# Mutating a minibinder against an Ascaridoidea MIT domain-containing protein

The target is an MIT domain-containing protein from Ascaridoidea.

Target sequence: MNTGGIHRLNSPLKNYDNFNCAYRKSKEIVFEAVNLDEKSNRTDESKKREVMDLYRKGIKQFETALKYAKMAVPLEKSDEVEKHRVAIEKNLRSTQGRLNDLGNFCKDF

Starting binder sequence: SDEEERRRVLEEERREKEELIEEFEFSPEEAKKVESLFSDGMSEALAKGGSVSELKRAWLEVKHRIRRIKFKKDFEEHMLN

Predicted structure:
């Protein structure tokens, strides 16, 4: 039953469902990361690590959503998906930037 | 190394803060939060002796927190409609 990439051609509705699932997960994960980040201080390496892990998970969901955004979706969902795709690309870049800043944060503390 | 140099560093940092507020297009409420972060950070550095090195280190900390505010603002505007 191994057909390689062929059995992964999903219907437009399935592509939309997968996109929407990844989009919702990315929002939930990054929202949690932002709240934890706001509560973290420079001396709590355990919490800092937790915040960075959440941002990494959110980035993975952004990338998953972008993968599905390139696939065929129902015509009536096309504008919605494109609007969210643009937002995801902007927030992927800014989230990667925040993750990098945290990784470089305060080496003398 | 003297009081004049510390004052020049503080004035430069204050100017950089104003530039970030303008660049990031912070609302008056957000700008007030940035002012509080700056005031608290610089006051803490001055309480530790206020060396040029401490003032610069404190400013780097304040900048990271200002950038966190910008990141949260962008996330809320683009993802949490």
């Amino acid at each position: 039953m191994n057909t390689g990439g062929i059995h992964r051609l999903n219907s437009p509705l399935k592509n939309y469902d997968n996109f929407n699932c990844a989009y919702r997960k990315s929002k939930e994960i990054v929202f949690e990361a932002v709240n934890l980040d706001e509560k973290s201080n420079r001396t709590d390496e355990s919490k800092k690590r937790e915040v960075m892990d959440l941002y990494r998970k959110g980035i993975k969901q952004f990338e998953t959503a972008l993968k599905y955004a390139k696939m065929a979706v129902p015509l009536e969902k096309s504008d919605e998906v494109e609007k969210h795709r643009v937002a995801i690309e902007k927030n992927l870049r800014s989230t990667q930037g925040r993750l990098n800043d945290l990784g470089n944060f305060c080496k003398d503390f | 190394s003297d009081e004049e140099e510390r004052r020049r560093v503080l004035e430069e940092e204050r100017r950089e803060k104003e530039e970030l507020i303008e660049e990031f297009e912070f609302s008056p409420e957000e700008a007030k939060k940035v002012e509080s972060l700056f005031s608290d950070g610089m006051s803490e550095a001055l309480a530790k002796g206020g060396s040029v090195s401490e003032l610069k280190r404190a400013w780097l900390e304040v900048k990271h927190r200002i950038r966190r505010i910008k990141f949260k603002k962008d996330f809320e505007e683009h993802m949490l409609n």

Every structure described here, and every gain, loss or lack of change in binding, is computed rather than measured.

## 1. F71Q

After F71Q, the predicted affinity is lower than that of the starting design. Phe71, on the binder's third helix, rests against target Val34, Tyr55, Ser94, Thr95 and Arg98, whereas the glutamine cannot be placed reliably. Losing the ring's packing probably costs binding in this setting, and the starting design is kept.

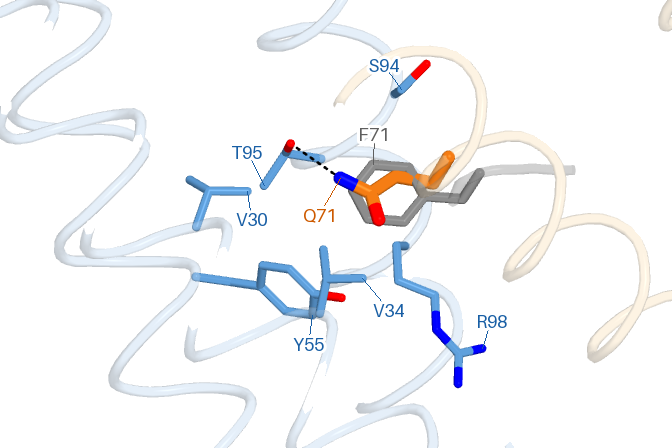
F71Q near target Val34, Tyr55 and Arg98, with the old side chain in gray, the new one in orange and target residues in blue. Only one of the repeated predictions is pictured each time, with dashes for its possible hydrogen bonds; only those that persist from model to model count as bonds in the text.

## 2. E61N

Taken alone, the E61N variant is predicted to bind about as tightly as the starting design. Binder Glu61, also on the third helix, forms a salt bridge with target Arg42. Asparagine hydrogen-bonds to that arginine instead and lies against target Phe105 and Phe109. The exchange appears even, so Glu61 stays.

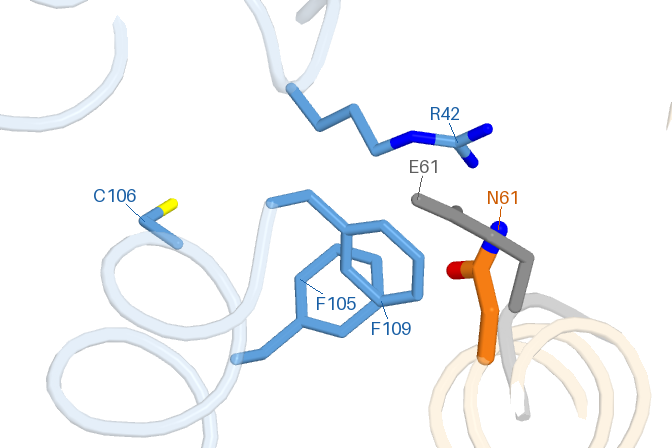
E61N beside target Arg42, Phe105 and Phe109.

## 3. E61G

All told, the E61G variant binds the target no differently in the prediction. Glycine gives up the salt bridge to target Arg42 and only grazes target Phe105 and Phe109. That the whole side chain can go suggests the bridge adds little. The starting design remains the best so far.

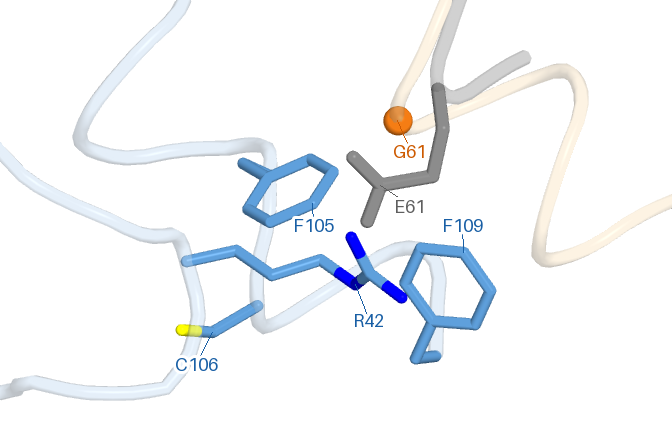
E61G with target Arg42, Phe105 and Phe109.

## 4. R68F

R68F is predicted to favor complex formation by a large margin. Binder Arg68, on the third helix, hydrogen-bonds to the backbone of target Asp37, but brings its positive charge close to target Arg98. Phenylalanine keeps the packing against target Asp37, Glu38 and Arg98 and also reaches Val34. Relief of repulsion and added nonpolar contact plausibly outweigh the lost hydrogen bond. This becomes the best design so far.

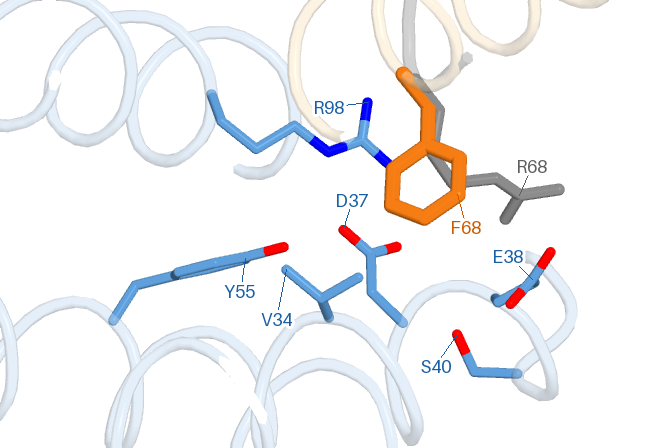
R68F among target Val34, Asp37, Glu38 and Arg98.

## 5. K33E/F68Q/L80G

Once K33E/F68Q/L80G is introduced, the design is expected to become a weaker binder. On the binder's second helix, Lys33 has no lasting target contact, while Glu33 sits near the like charge of target Glu38. On the third, Gln68 loses target Val34, and Gly80 loses the leucine's contact with target Phe31. Any of these could contribute, and none is kept.

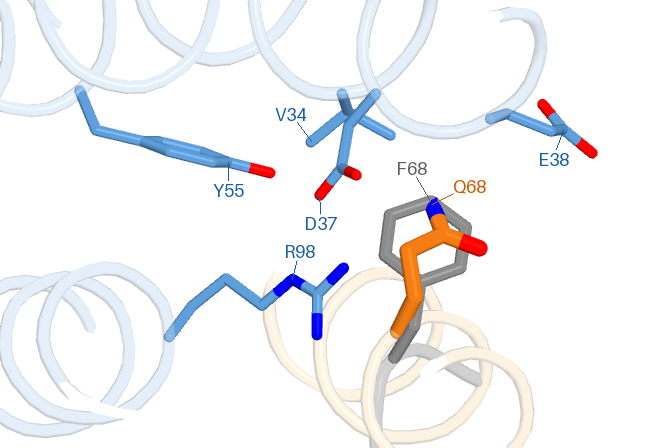
F68Q near target Val34, Asp37, Glu38 and Arg98.

## 6. E61Q

After E61Q, the computed affinity is about the same as that of the R68F design. The neutral glutamine lets go of target Arg42, keeps contact with target Phe109 and adds Phe105. Again the salt bridge seems dispensable, but replacing it brings no benefit, so the mutation is set aside.

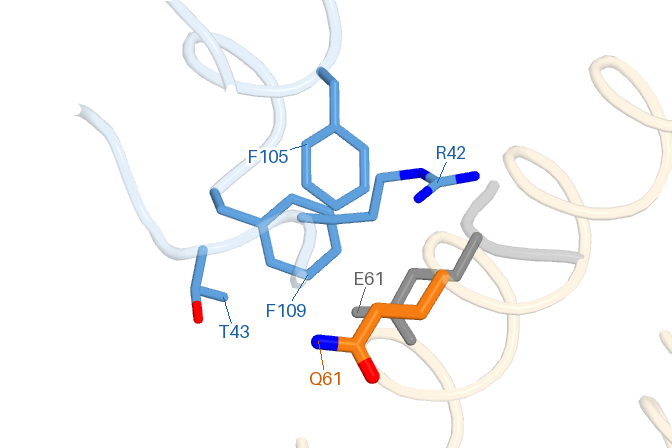
E61Q beside target Arg42, Phe105 and Phe109.

## 7. H64D/F71H

The H64D/F71H variant is predicted to bind more tightly than the best design so far. On the third helix, binder His64 hydrogen-bonds to target Arg98; the negative Asp64 forms salt bridges with target Lys48 and Arg98, though contact with Leu102 is lost. Binder His71 gives up target Val34 but keeps the phenylalanine's other packing and hydrogen-bonds to target Tyr55 and Ser94.

Nearby, binder Arg65 pairs with target Asp37 while approaching the like charge of Arg98, and binder Asp74 hydrogen-bonds to target Ser94. Both mutations seem suited to this partly polar surface, though their shares cannot be separated. Both are carried forward with R68F.

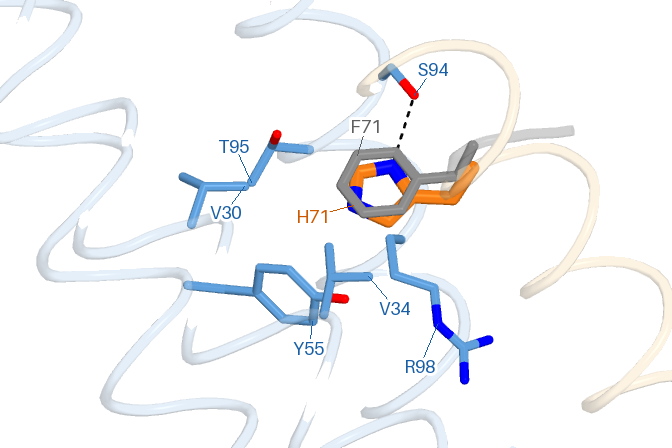
F71H among target Tyr55, Ser94, Thr95 and Arg98.

## 8. R67L/F68Q

R67L/F68Q is expected to leave complex formation essentially unaffected. Binder Leu67 leans on target Asp101, which the arginine only brushes, and binder Gln68 again loses target Val34. Meanwhile binder Asp64 gains a salt bridge to target Arg42, and binder Arg65 loses both its pairing with target Asp37 and its closeness to Arg98. These shifts may offset the missing ring. Neither mutation is kept.

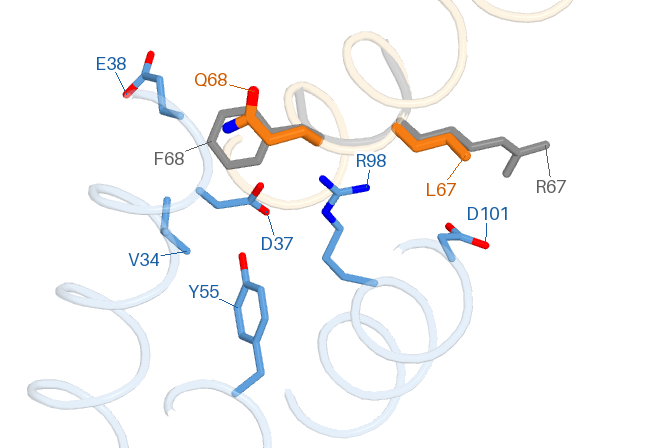
R67L/F68Q with target Val34, Glu38, Arg98 and Asp101.

## 9. I69M/D74I/H78T

All told, the I69M/D74I/H78T variant is modelled as binding the target more strongly. All three sites lie on the binder's third helix. Ile74 trades the aspartate's hydrogen bond to target Ser94 for packing against target Lys90 and Ser94; a lysine's long hydrocarbon stem can suit a nonpolar neighbor. Binder His78 lies against target Lys90, whereas the smaller Thr78 meets target Ala87 and hydrogen-bonds to Asn91.

Binder position 69 makes no consistent target contact before or after. No mutation can be credited alone, and all three join the best design so far.

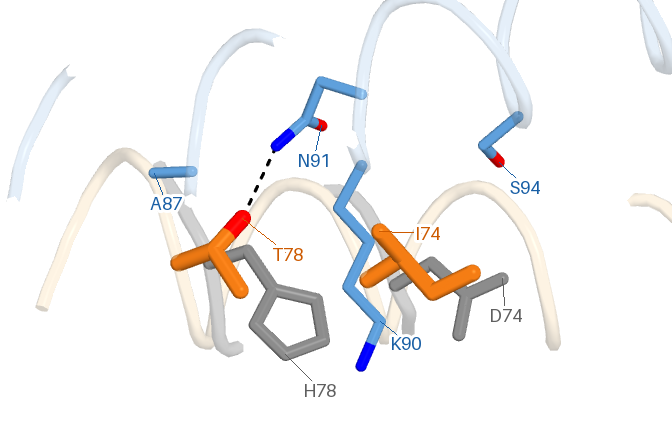
D74I/H78T beside target Ala87, Lys90, Asn91 and Ser94.

## 10. F68T/F75Y/T78F

Once F68T/F75Y/T78F is introduced, the design becomes a far weaker binder in the prediction. Binder Thr68 hydrogen-bonds to target Arg42 and Arg98 but loses much of the ring's packing. Binder Tyr75 adds hydrogen bonds to the target backbone at Lys27 and Phe31.

The bulky Phe78 spreads across a target patch that includes Tyr23, Ala87 and Asn91, all of which binder Met79 loses. It may simply displace a useful neighbor, so new contacts need not mean a gain. The variant is dropped.

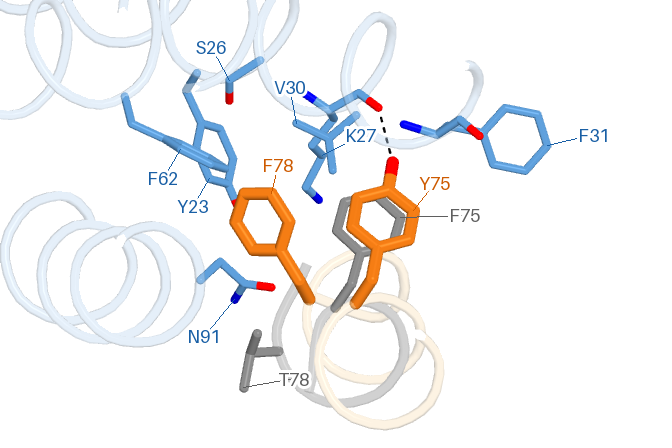
F75Y/T78F near target Tyr23, Lys27, Phe31 and Asn91.

## 11. E61D

After E61D, the predicted affinity is essentially unchanged. In the best design so far, binder Glu61 only skims target Phe105. The shorter aspartate restores a salt bridge to target Arg42, probably worth little because water competes for both charges. Glu61 is retained.

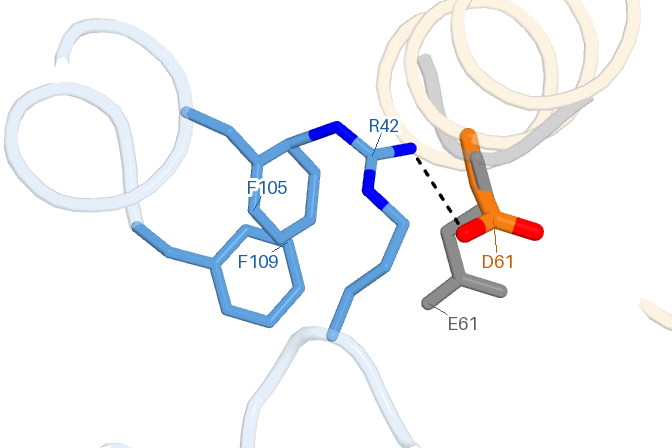
E61D with target Arg42, Phe105 and Phe109.

## 12. R65Q/H71Q

The R65Q/H71Q variant may well bind as tightly as the best design so far, according to the prediction. Binder Gln65 gives up the arginine's bonds to target Asp37 and Glu38, but escapes nearby positive charges and hydrogen-bonds to target Asn41. Binder Gln71 hydrogen-bonds to target Ser94 and Thr95 while still touching Tyr55 and Arg98. Unlike in the first variant, glutamine settles here, suggesting that its surroundings matter. Neither mutation is adopted.

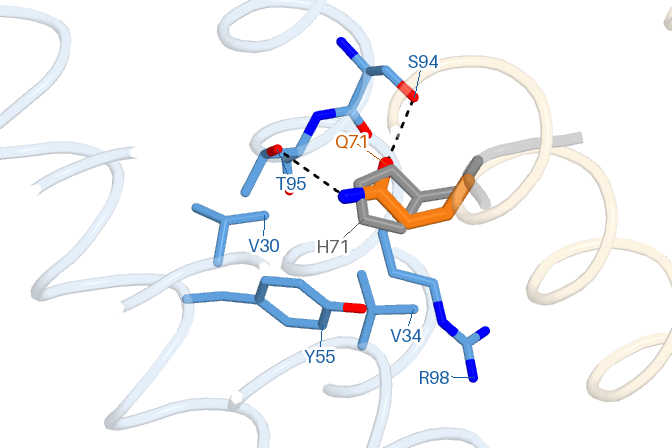
H71Q among target Tyr55, Ser94, Thr95 and Arg98.

## 13. R65H/T78K

All told, the R65H/T78K variant is computed to bind more weakly. Binder His65 loses the bonds to target Asp37 and Glu38 and hardly reaches Arg42. Binder Lys78 still touches target Ala87 but lacks the threonine's hydrogen bond to Asn91. Polar contacts vanish without replacement at both sites, so either could be responsible. Arg65 and Thr78 stay.

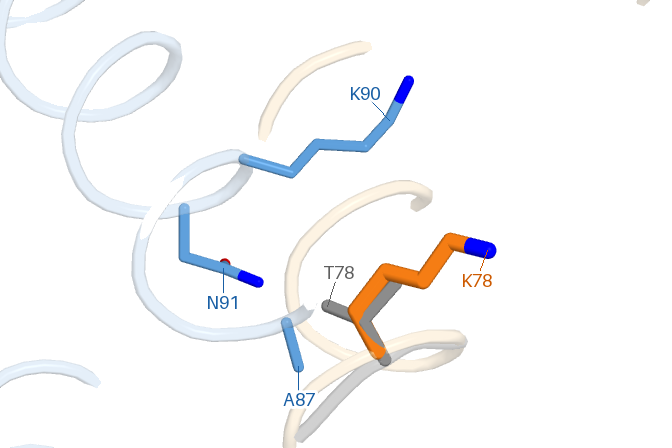
T78K beside target Ala87, Lys90 and Asn91.

## 14. F68Q/I74D

F68Q/I74D is predicted to disfavor complex formation. Binder Gln68 loses target Val34, and binder Asp74 makes only glancing contact where isoleucine sits against target Lys90 and Ser94. F68Q is tolerated in variant 8, which hints that position 74 matters, but the backgrounds differ. Both nonpolar residues are retained.

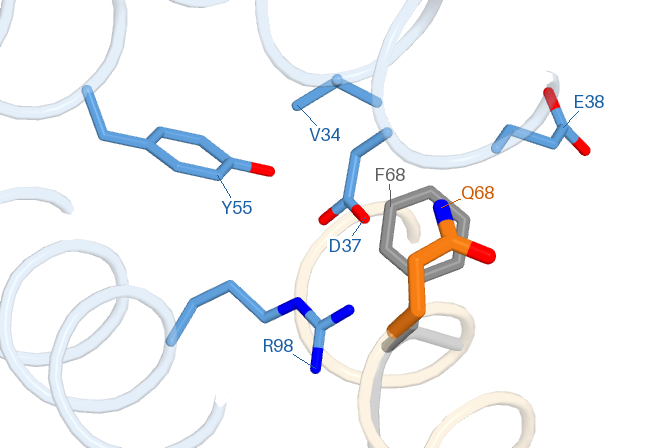
F68Q with target Val34, Asp37, Glu38 and Arg98.

## 15. R67L

Once R67L is introduced, the design is expected to bind neither more tightly nor more weakly. Binder Arg67 now forms a salt bridge with target Asp101, and leucine replaces it with simple packing on the same residue. This charge pair also appears optional, and the best design so far stands.

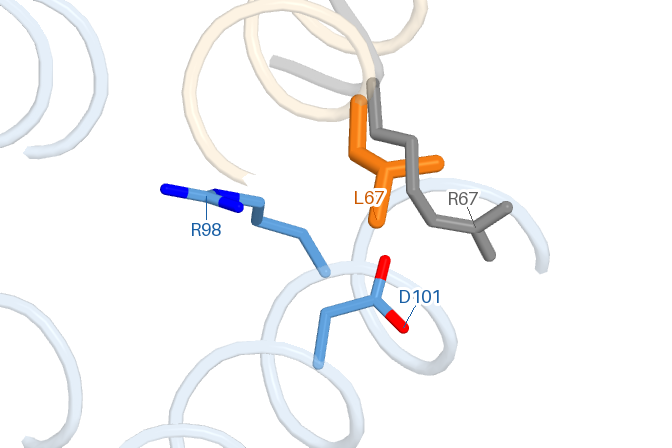
R67L near target Arg98 and Asp101.

## 16. E61V/H71S

After E61V/H71S, the modelled affinity is about the same. Binder Val61 makes fuller contact with target Phe105 than the glutamate does. Binder Ser71 loses target Tyr55 and Thr95 but keeps the hydrogen bond to Ser94 and the contact with Arg98. That may be enough, or the valine may compensate. Neither mutation is carried forward.

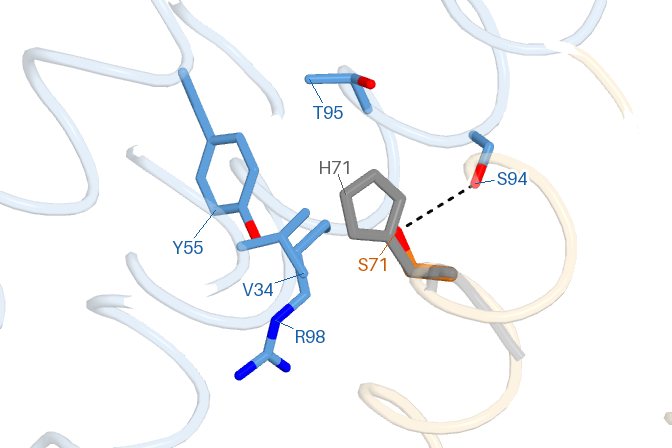
H71S among target Tyr55, Ser94, Thr95 and Arg98.

## 17. L60Q/R67G/F75E

The L60Q/R67G/F75E variant is predicted to bind less tightly than the best design so far. Binder position 60 has only marginal contact either way. Gly67 loses the salt bridge to target Asp101 and may loosen the binder's helix. Binder Glu75 gives up target Lys27 and Phe31 and puts a charge against the nonpolar Val30 and Val34. Binder Leu80 also loses target Phe31. Disruption of this hydrophobic patch is a plausible cause, though not an isolated one, and the variant is dropped.

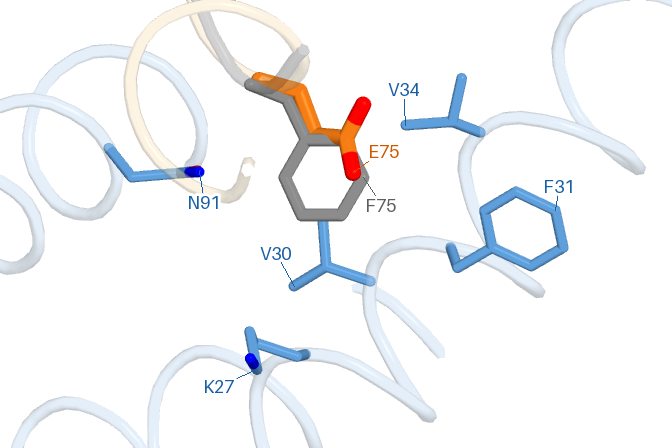
F75E near target Lys27, Val30, Phe31 and Val34.

## What this target wants from a binder

The best design overall is variant 9, which carries H64D/R68F/I69M/F71H/D74I/H78T. It is predicted to bind far better than the start, with a confidently modelled interface.

Final binder sequence: SDEEERRRVLEEERREKEELIEEFEFSPEEAKKVESLFSDGMSEALAKGGSVSELKRAWLEVKDRIRFMKHKKIFEETMLN

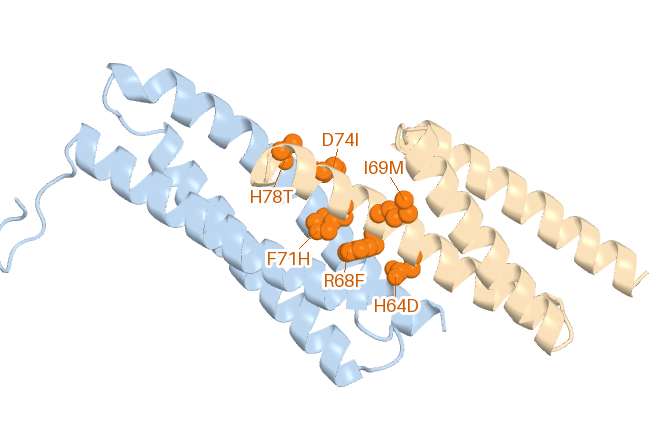
The final complex, with the target in pale blue, the binder in pale orange and side chains that differ from the start as orange spheres.

The binder's third helix carries the interface. The predictions most clearly favor phenylalanine over arginine at position 68, beside target Val34 and Arg98. As parts of combined changes, they favor an acidic residue at 64 facing target Arg98, a nonpolar one at 74 against target Lys90, and a small hydrogen-bonding one at 78 near target Asn91. At binder position 71, histidine hydrogen-bonds to target Ser94, and glutamine or serine can do likewise in later variants.

The predictions also favor leaving binder Phe75, Met79 and Leu80 on the target surface around Lys27 and Phe31. Judging from combined mutations, it is best to avoid charge at binder positions 74 and 75, a bulky or long side chain at 78, and glycine at 80. Positions 61 and 67 tolerate every single mutation tried, so their salt bridges offer little predicted benefit.